# Reading replacements in a minibinder against an HPt domain

The target is an HPt domain-containing protein from Endozoicomonas.

Target sequence: MIDLGNLQQLTEGDAPLMKTLLDEFLNTTEEDLKCLDTAVEHEKSSEIASLAHRIKGSSMIVGASQLIQLTTELEEAGKQAENDKFSALLSDIRKCYNGVSEAIRNL

Starting binder sequence: MSIEEKVMEMFGLDEDDIDSIIEILEGIKDYLSDMLEKSGNLSPSSRKSLRKLYDKVNEAYEKMKKKLQ

Structure prediction before any mutation:
């Protein structure tokens, strides 16, 4: 679920800028998720934290509250090297992202 | 309305939530900075609009960081 109201407030209703931010969110997040797949497979905890941080920031722009929560949890798990949490959190993040990305593409 | 005020309204925060506001501003700032750095495909007008937004967010971030210090 996303809240475009956040994006509208930040951009002051600038439709070309909103489209740019939404398109870039999809592109960068899909790339980051692919990198997360590899980082989780190899248990690269600091890289996991860094990638989660990037997705968290872009999720704030599009107002994806659940994605913000999950990426915050993954970022903290990465900082603490809590390897047992990575796969479940990444799975939840992908499920949430699928819903967010579908909502953006149906705009 | 200032960027920090917009963030407070968006996330249901007030001036007592300085740490949370700073974290959100930092996340947005870092994302926008990354877009500007990797923005080879942006039109000149899109890049200008994006930089203008970044400047406002970064100014708000620095302002709030000073309040914490």
């Amino acid at each position: 679920m996303i809240d475009l109201g956040n994006l509208q407030q930040l951009t002051e209703g600038d439709a070309p800028l909103m489209k740019t931010l939404l398109d870039e969110f999809l592109n960068t997040t899909e790339e980051d998720l692919k990198c997360l797949d590899t980082a989780v497979e190899h248990e690269k905890s600091s890289e996991i934290a860094s990638l989660a941080h990037r997705i968290k920031g872009s999720s704030m722009i599009v107002g994806a509250s659940q994605l913000i929560q999950l990426t915050t949890e993954l970022e903290e798990a990465g900082k603490q090297a809590e390897n047992d949490k990575f796969s479940a959190l990444l799975s939840d993040i992908r499920k949430c992202y699928n819903g967010v990305s579908e909502a953006i593409r149906n705009l | 309305m200032s960027i920090e005020e917009k963030v407070m309204e968006m996330f249901g925060l007030d001036e007592d939530d300085i740490d949370s506001i700073i974290e959100i501003l930092e996340g947005i700032k870092d994302y926008l900075s990354d877009m500007l750095e990797k923005s080879g495909n942006l039109s000149p007008s899109s890049r200008k609009s994006l930089r203008k937004l970044y400047d406002k967010v970064n100014e708000a971030y620095e302002k709030m960081k000073k309040k914490l210090q």

All structures here are predicted, and effects on binding come from scoring those models, not from measurement.

## Step 1: M35L

The starting design is the first reference. Its Met35, in helix 2, lies against target Leu21 and Glu24. What does M35L do?

Result: Predicted affinity is far higher, and this design becomes the reference. Leu35 keeps only the target Glu24 contact, but binder Tyr31 gains packing against target Thr28 and Arg54, and binder Asp34 against that same arginine. Removing methionine may let these neighbours settle closer.

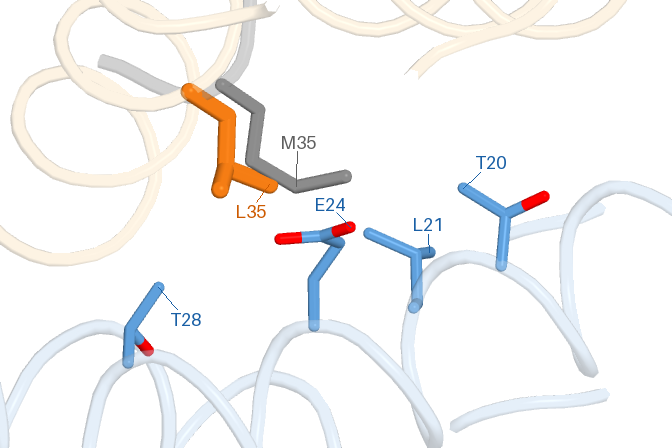
M35L near target Leu21 and Glu24, with the old side chain gray, the new one orange and target residues blue. The close-ups each come from a single predicted structure, whose polar contacts are dashed; the text follows the consensus of the predictions, so the two can differ.

## Step 2: K6R

Binder Lys6, in helix 1, rests on target Gln9 and forms a salt bridge with target Glu12. How does K6R compare?

Result: The two are about level by the score, so lysine stays. Arginine keeps the bridge and adds hydrogen bonds to target Gln9, which may merely replace bonds to water.

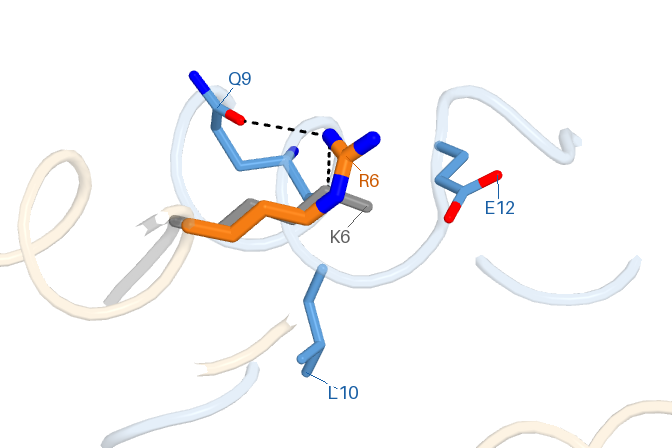
K6R beside target Gln9, Leu10 and Glu12.

## Step 3: G27A

Binder Gly27, in helix 2, only grazes target His53, Gly57 and Met60. What follows when G27A adds a methyl group?

Result: The design is superior by the score and becomes the reference. Ala27 packs against target Met60. The methyl probably fills a small gap, and alanine also favours a helix more than glycine does.

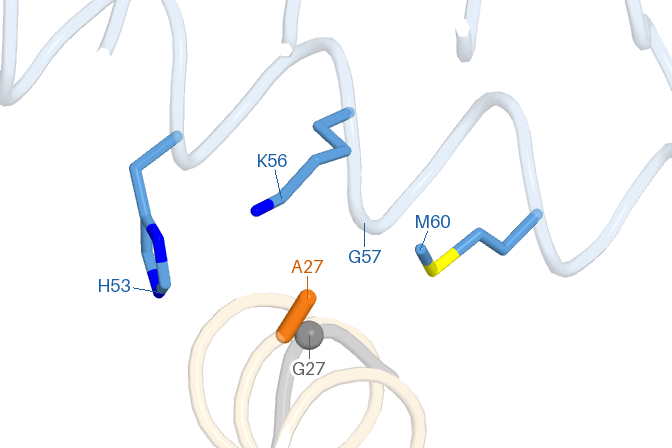
G27A with target His53, Gly57 and Met60.

## Step 4: D34Y+N41H

Binder Asp34, in helix 2, lies against target Arg54 in a salt bridge, while the binder's loop residue Asn41 has no lasting contact. How does D34Y+N41H fare?

Result: Predicted affinity is higher, and both replacements enter the reference. Tyr34 rests on target Thr28 and Arg54, and binder His41 hydrogen-bonds to target Glu24. Broader packing, the new bond or both may outweigh the lost bridge; their shares cannot be separated.

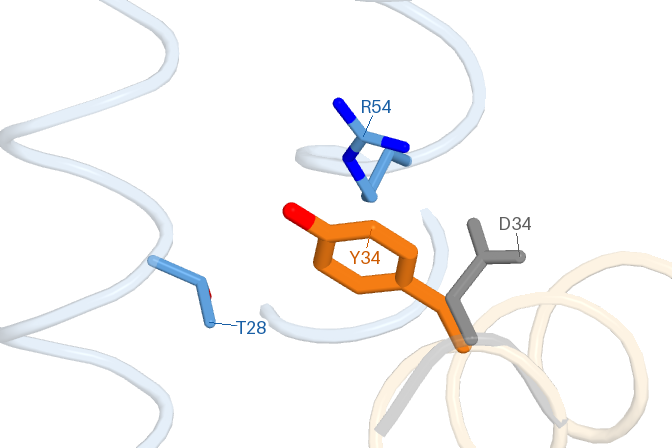
D34Y beside target Thr28 and Arg54.

## Step 5: Y31H+L32N

In helix 2, binder Tyr31 contacts target Thr28, Arg54, Gly57, Ser58 and Ile61, with hydrogen bonds to the target's Thr28 and Glu24 backbone. Binder Leu32 also meets target Ile61. What does Y31H+L32N do?

Result: The pair is far inferior by the score and is dropped. His31 keeps much of the packing but bonds instead to the target's Ser58 and Arg54 backbone. Asn32 hardly reaches target Ile61, and binder His41 loses its hydrogen bond. Smaller, more polar side chains probably cover this surface poorly, though neither replacement is tested alone.

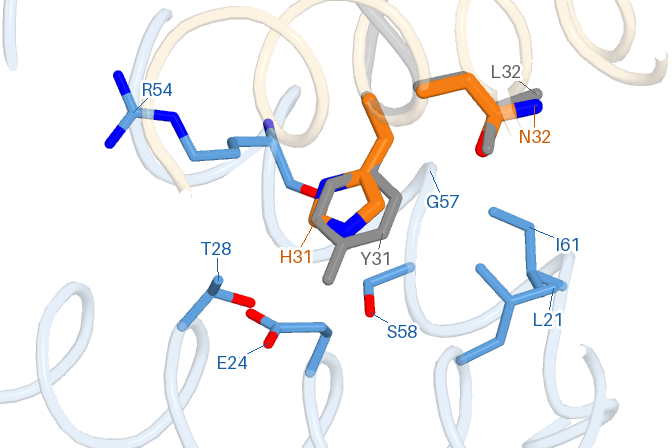
Y31H+L32N among target Glu24, Thr28, Arg54, Ser58 and Ile61.

## Step 6: E9D

Binder Glu9, in helix 1, hydrogen-bonds to target Gln9. Does shortening it through E9D matter?

Result: Predicted affinity is essentially unchanged, and the reference stands. Aspartate loses the bond, which suggests that it contributes little.

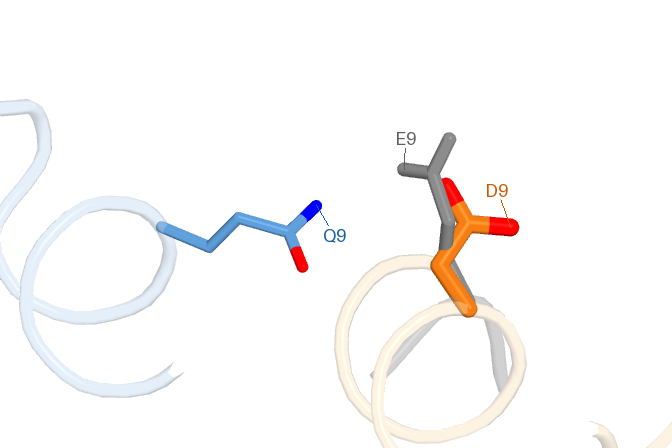
E9D next to target Gln9.

## Step 7: S49A

Binder Ser49, in helix 3, sits against target Leu17. What happens when S49A removes its hydroxyl?

Result: By the score the designs are comparable, so serine remains. Alanine makes the same contact, apparently without needing the hydroxyl.

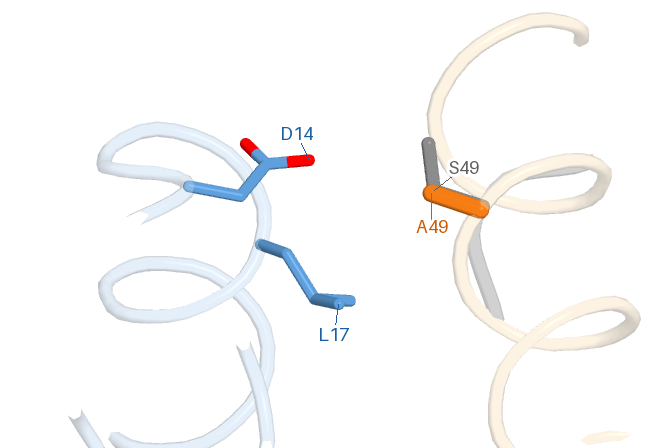
S49A near target Asp14 and Leu17.

## Step 8: L35A

Binder Leu35 leans on target Glu24. How does trimming it with L35A turn out?

Result: Predicted affinity holds about steady, and leucine is retained. Ala35 has no persistent target contact. The gain in step 1 may therefore owe more to losing methionine than to leucine's own packing.

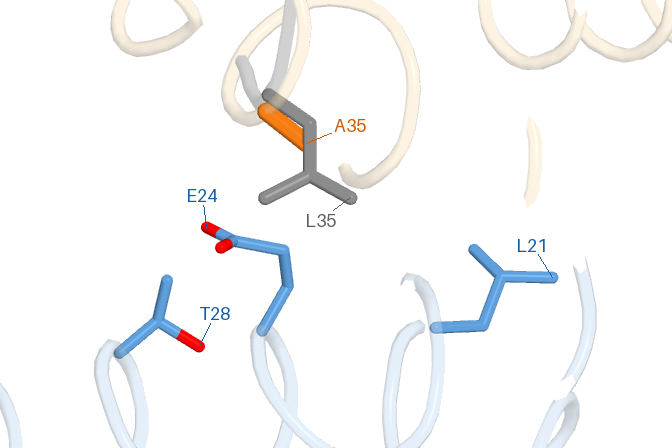
L35A with target Leu21, Glu24 and Thr28.

## Step 9: S49T

Binder Ser49 touches target Leu17. What does the branched side chain of S49T bring?

Result: It is neither superior nor inferior by the score and is not adopted. Threonine only brushes target Asp14 and Leu17, so close packing at this position seems dispensable.

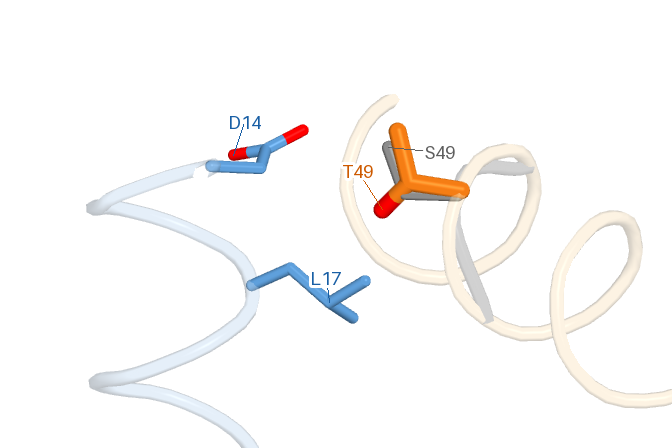
S49T beside target Asp14 and Leu17.

## Step 10: E9K+K56R

Binder Glu9 bonds to target Gln9, while binder Lys56, in helix 3, scarcely reaches target Glu12. How does E9K+K56R compare?

Result: The reference stays, as predicted affinity is similar. Lys9 loses the hydrogen bond, and Arg56 forms a salt bridge with target Glu12. The effects could be small or could cancel.

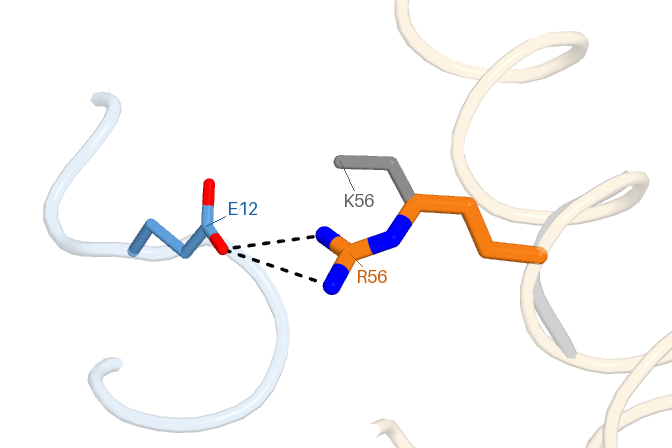
K56R near target Glu12.

## Step 11: E9K

What does E9K do alone, reversing the charge of the binder residue that hydrogen-bonds to target Gln9?

Result: Predicted affinity hardly moves, and glutamate is kept. Lysine again gives up the bond. With no apparent loss to offset, the salt bridge in step 10 probably adds little.

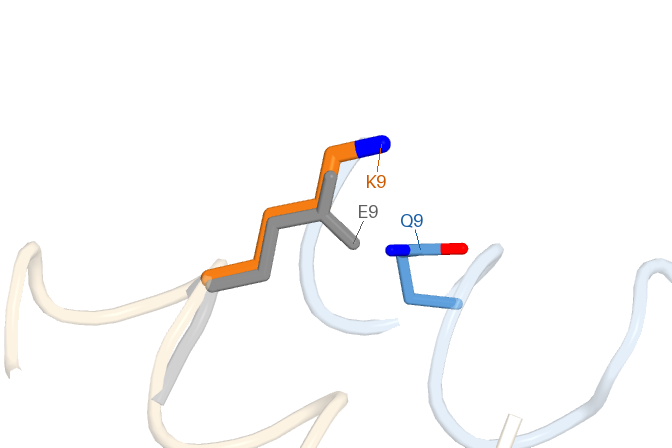
E9K beside target Gln9.

## Step 12: E23D+E62K

Neither binder Glu23, in helix 2, nor binder Glu62, in helix 3, consistently touches the target in the reference. What comes of E23D+E62K?

Result: The pair roughly ties by the score and is set aside. Neither new residue gains a stable contact, the likely reason for the tie.

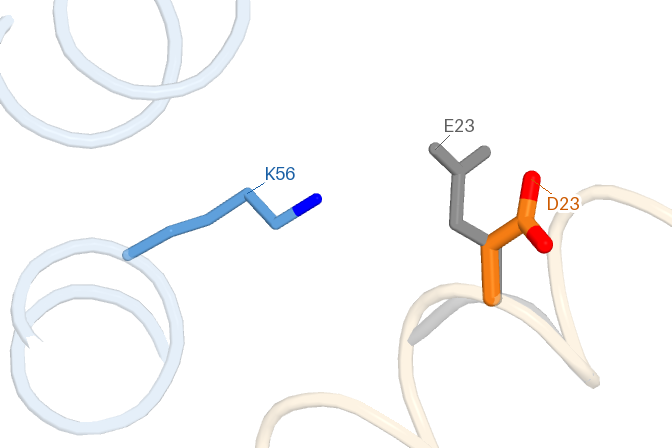
E23D with target Lys56.

## Step 13: M10V+L53K

Binder Met10, in helix 1, lies across target Asn6, Gln9 and Leu10. Binder Leu53, in helix 3, meets target Leu17. How does M10V+L53K fare?

Result: Predicted affinity is lower, so neither is kept. Val10 loses target Leu10. Lys53 leaves target Leu17, instead forming a salt bridge with the target's Glu12 and a hydrogen bond to its Leu10 backbone. These polar links seem not to repay the lost hydrophobic packing, although either replacement could be responsible.

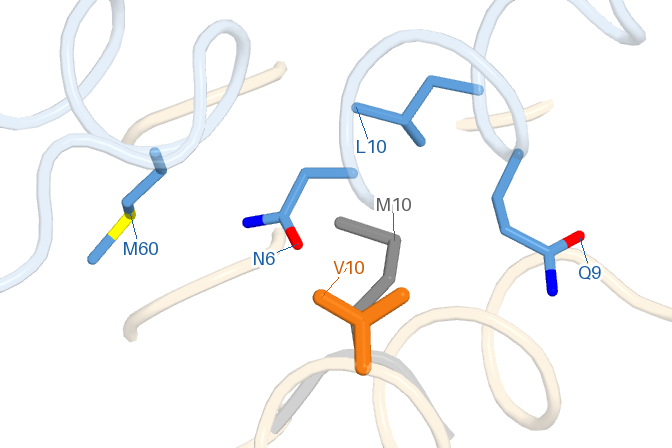
M10V among target Asn6, Gln9, Leu10 and Met60.

## Step 14: K6R+K38R

Binder Lys6 rests on target Gln9, bonds to its backbone and pairs with target Glu12. Binder Lys38, in helix 2, has no regular partner. What does K6R+K38R do?

Result: By the score it about matches the reference, which stays. Arg6 keeps target Glu12 but loses Gln9. Arg38 touches target Thr28 and forms salt bridges with target Glu24 and Glu31. The cost of stripping water from these charges may offset their attraction.

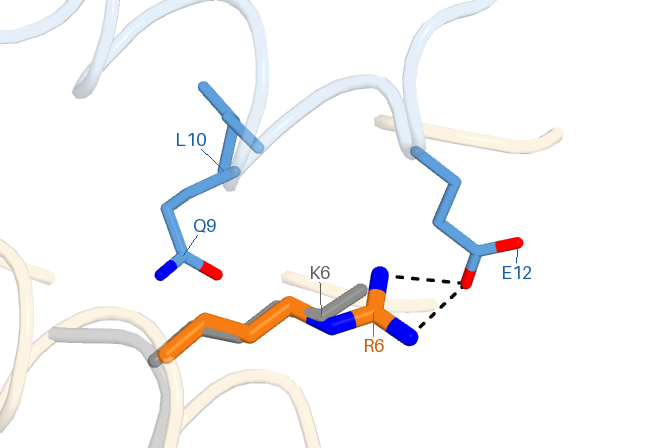
K6R near target Gln9 and Glu12.

## Step 15: A27W

Binder Ala27 sits against target Met60. What happens when A27W puts a large aromatic side chain there?

Result: Tryptophan is inferior by the score, and alanine remains. Trp27 contacts target His53, Lys56 and Met60 and hydrogen-bonds to the histidine. However, binder Ile28 loses its packing against target Met60, as does binder Asp30 against target His53. The bulky ring probably crowds its neighbours away.

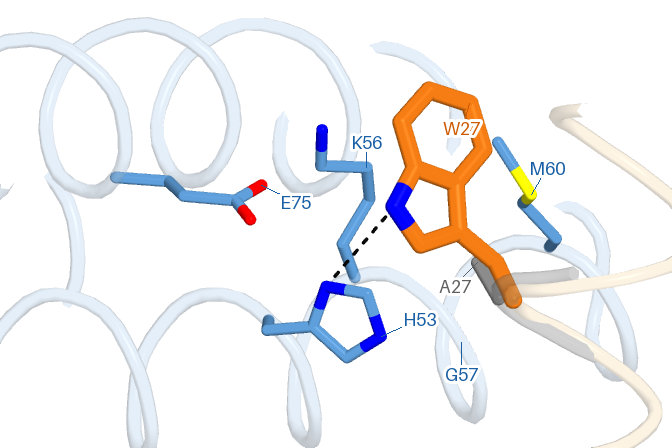
A27W among target His53, Lys56, Gly57 and Met60.

## Step 16: K6S

Binder Lys6 reaches both Gln9 and Glu12 of the target. How does the much shorter side chain of K6S compare?

Result: Little changes in predicted affinity, and lysine stays. Serine loses the salt bridge and only skims target Gln9, suggesting that these polar contacts are optional.

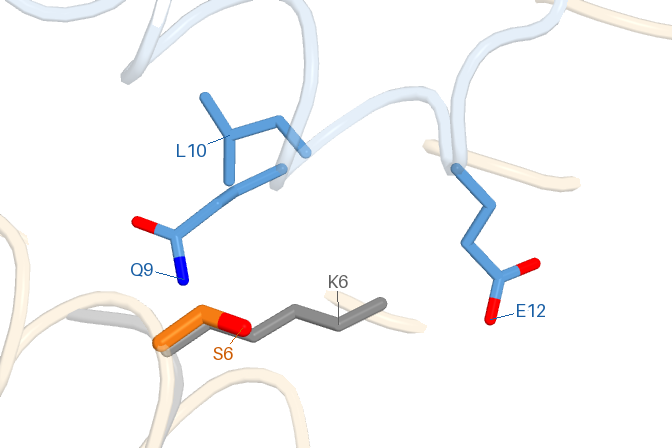
K6S with target Gln9, Leu10 and Glu12.

## Step 17: L35R

Binder Leu35 lies against the target's acidic Glu24. What does the positive charge of L35R do?

Result: The designs are about equal by the score, leaving leucine in place. Arg35 adds a salt bridge to target Glu24 and a hydrogen bond to target Thr28, while binder Tyr31 loses its bond to that threonine. This may amount to an even exchange.

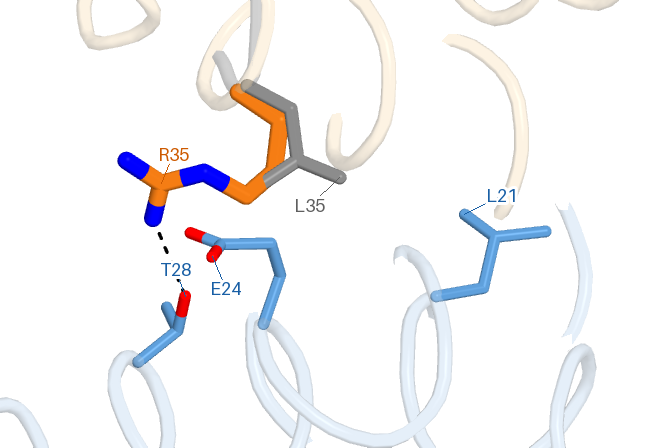
L35R beside target Leu21, Glu24 and Thr28.

## Step 18: K6R

Binder Lys6 contacts target Gln9 and Glu12, now with a backbone hydrogen bond it lacks in step 2. How does K6R alone fare in this reference?

Result: Predicted affinity is again much the same, and the replacement is not kept. Arg6 hydrogen-bonds to target Gln9 and touches target Glu12 without a salt bridge, consistent with a tolerant position.

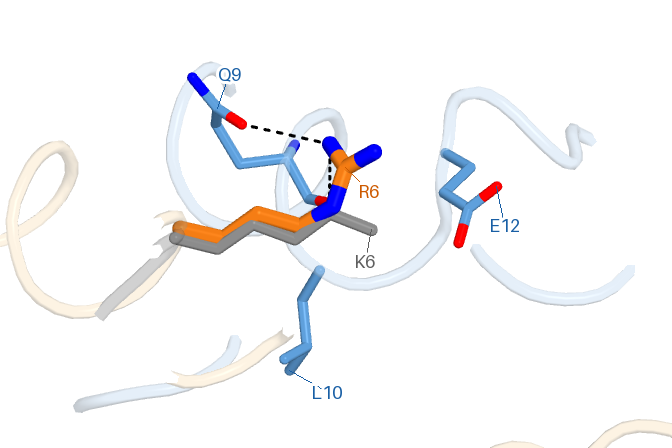
K6R alongside target Gln9, Leu10 and Glu12.

## Step 19: K38R

Binder Lys38 makes no sustained target contact. What does K38R do by itself?

Result: It is on a par by the score, so the reference holds. Arg38 lies against target Thr28 and forms a salt bridge with target Glu31. The contacts do not explain the lack of gain.

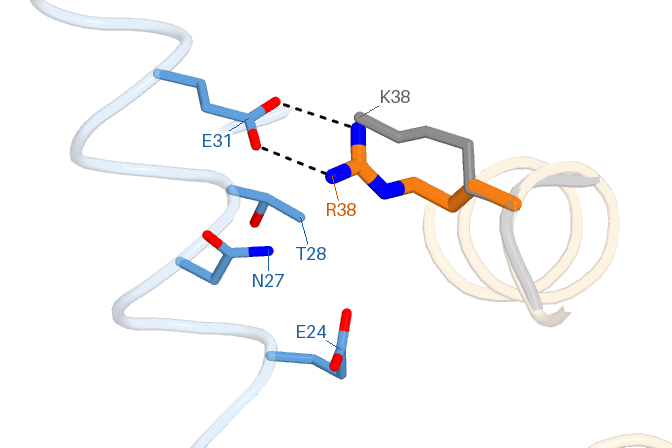
K38R near target Glu24, Thr28 and Glu31.

## The final design and what the target wants

The best design is the reference from step 4, M35L+G27A+D34Y+N41H, whose predicted affinity is far higher than that of the start.

Final binder sequence: MSIEEKVMEMFGLDEDDIDSIIEILEAIKDYLSYLLEKSGHLSPSSRKSLRKLYDKVNEAYEKMKKKLQ

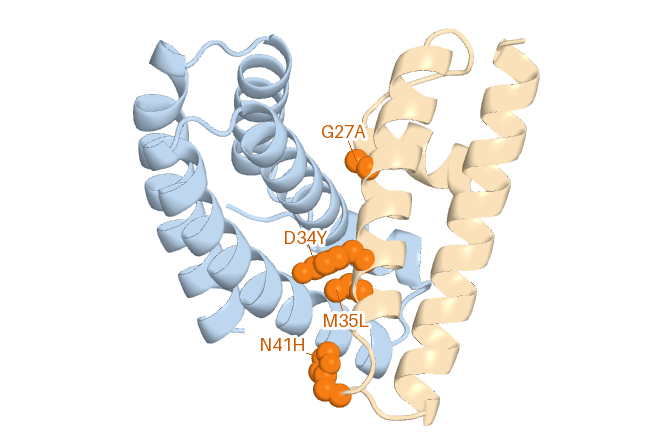
The final complex, with the target pale blue, the binder pale orange and side chains that differ from the start as orange spheres.

The predictions favour close packing along binder helix 2. They prefer a small alanine at position 27 against target Met60, aromatic Tyr31 with hydrophobic Leu32 over target Ile61, and Tyr34 on target Thr28 and Arg54 together with loop His41 bonding to target Glu24. At binder position 35, leucine is preferred to methionine, while alanine and arginine do about as well as leucine.

On the flanking helices, the models favour keeping the binder's hydrophobic Met10 and Leu53, tested only jointly, against target Leu10 and Leu17. Binder Phe11 and Ile24 also cover target Met60, but their importance is untested.

The predictions argue against tryptophan at binder position 27, smaller polar residues at 31 and 32 together, and trading hydrophobic packing for charge. Binder positions 6, 9, 38 and 49 tolerate the replacements tried, and extra salt bridges bring no clear gain in predicted affinity.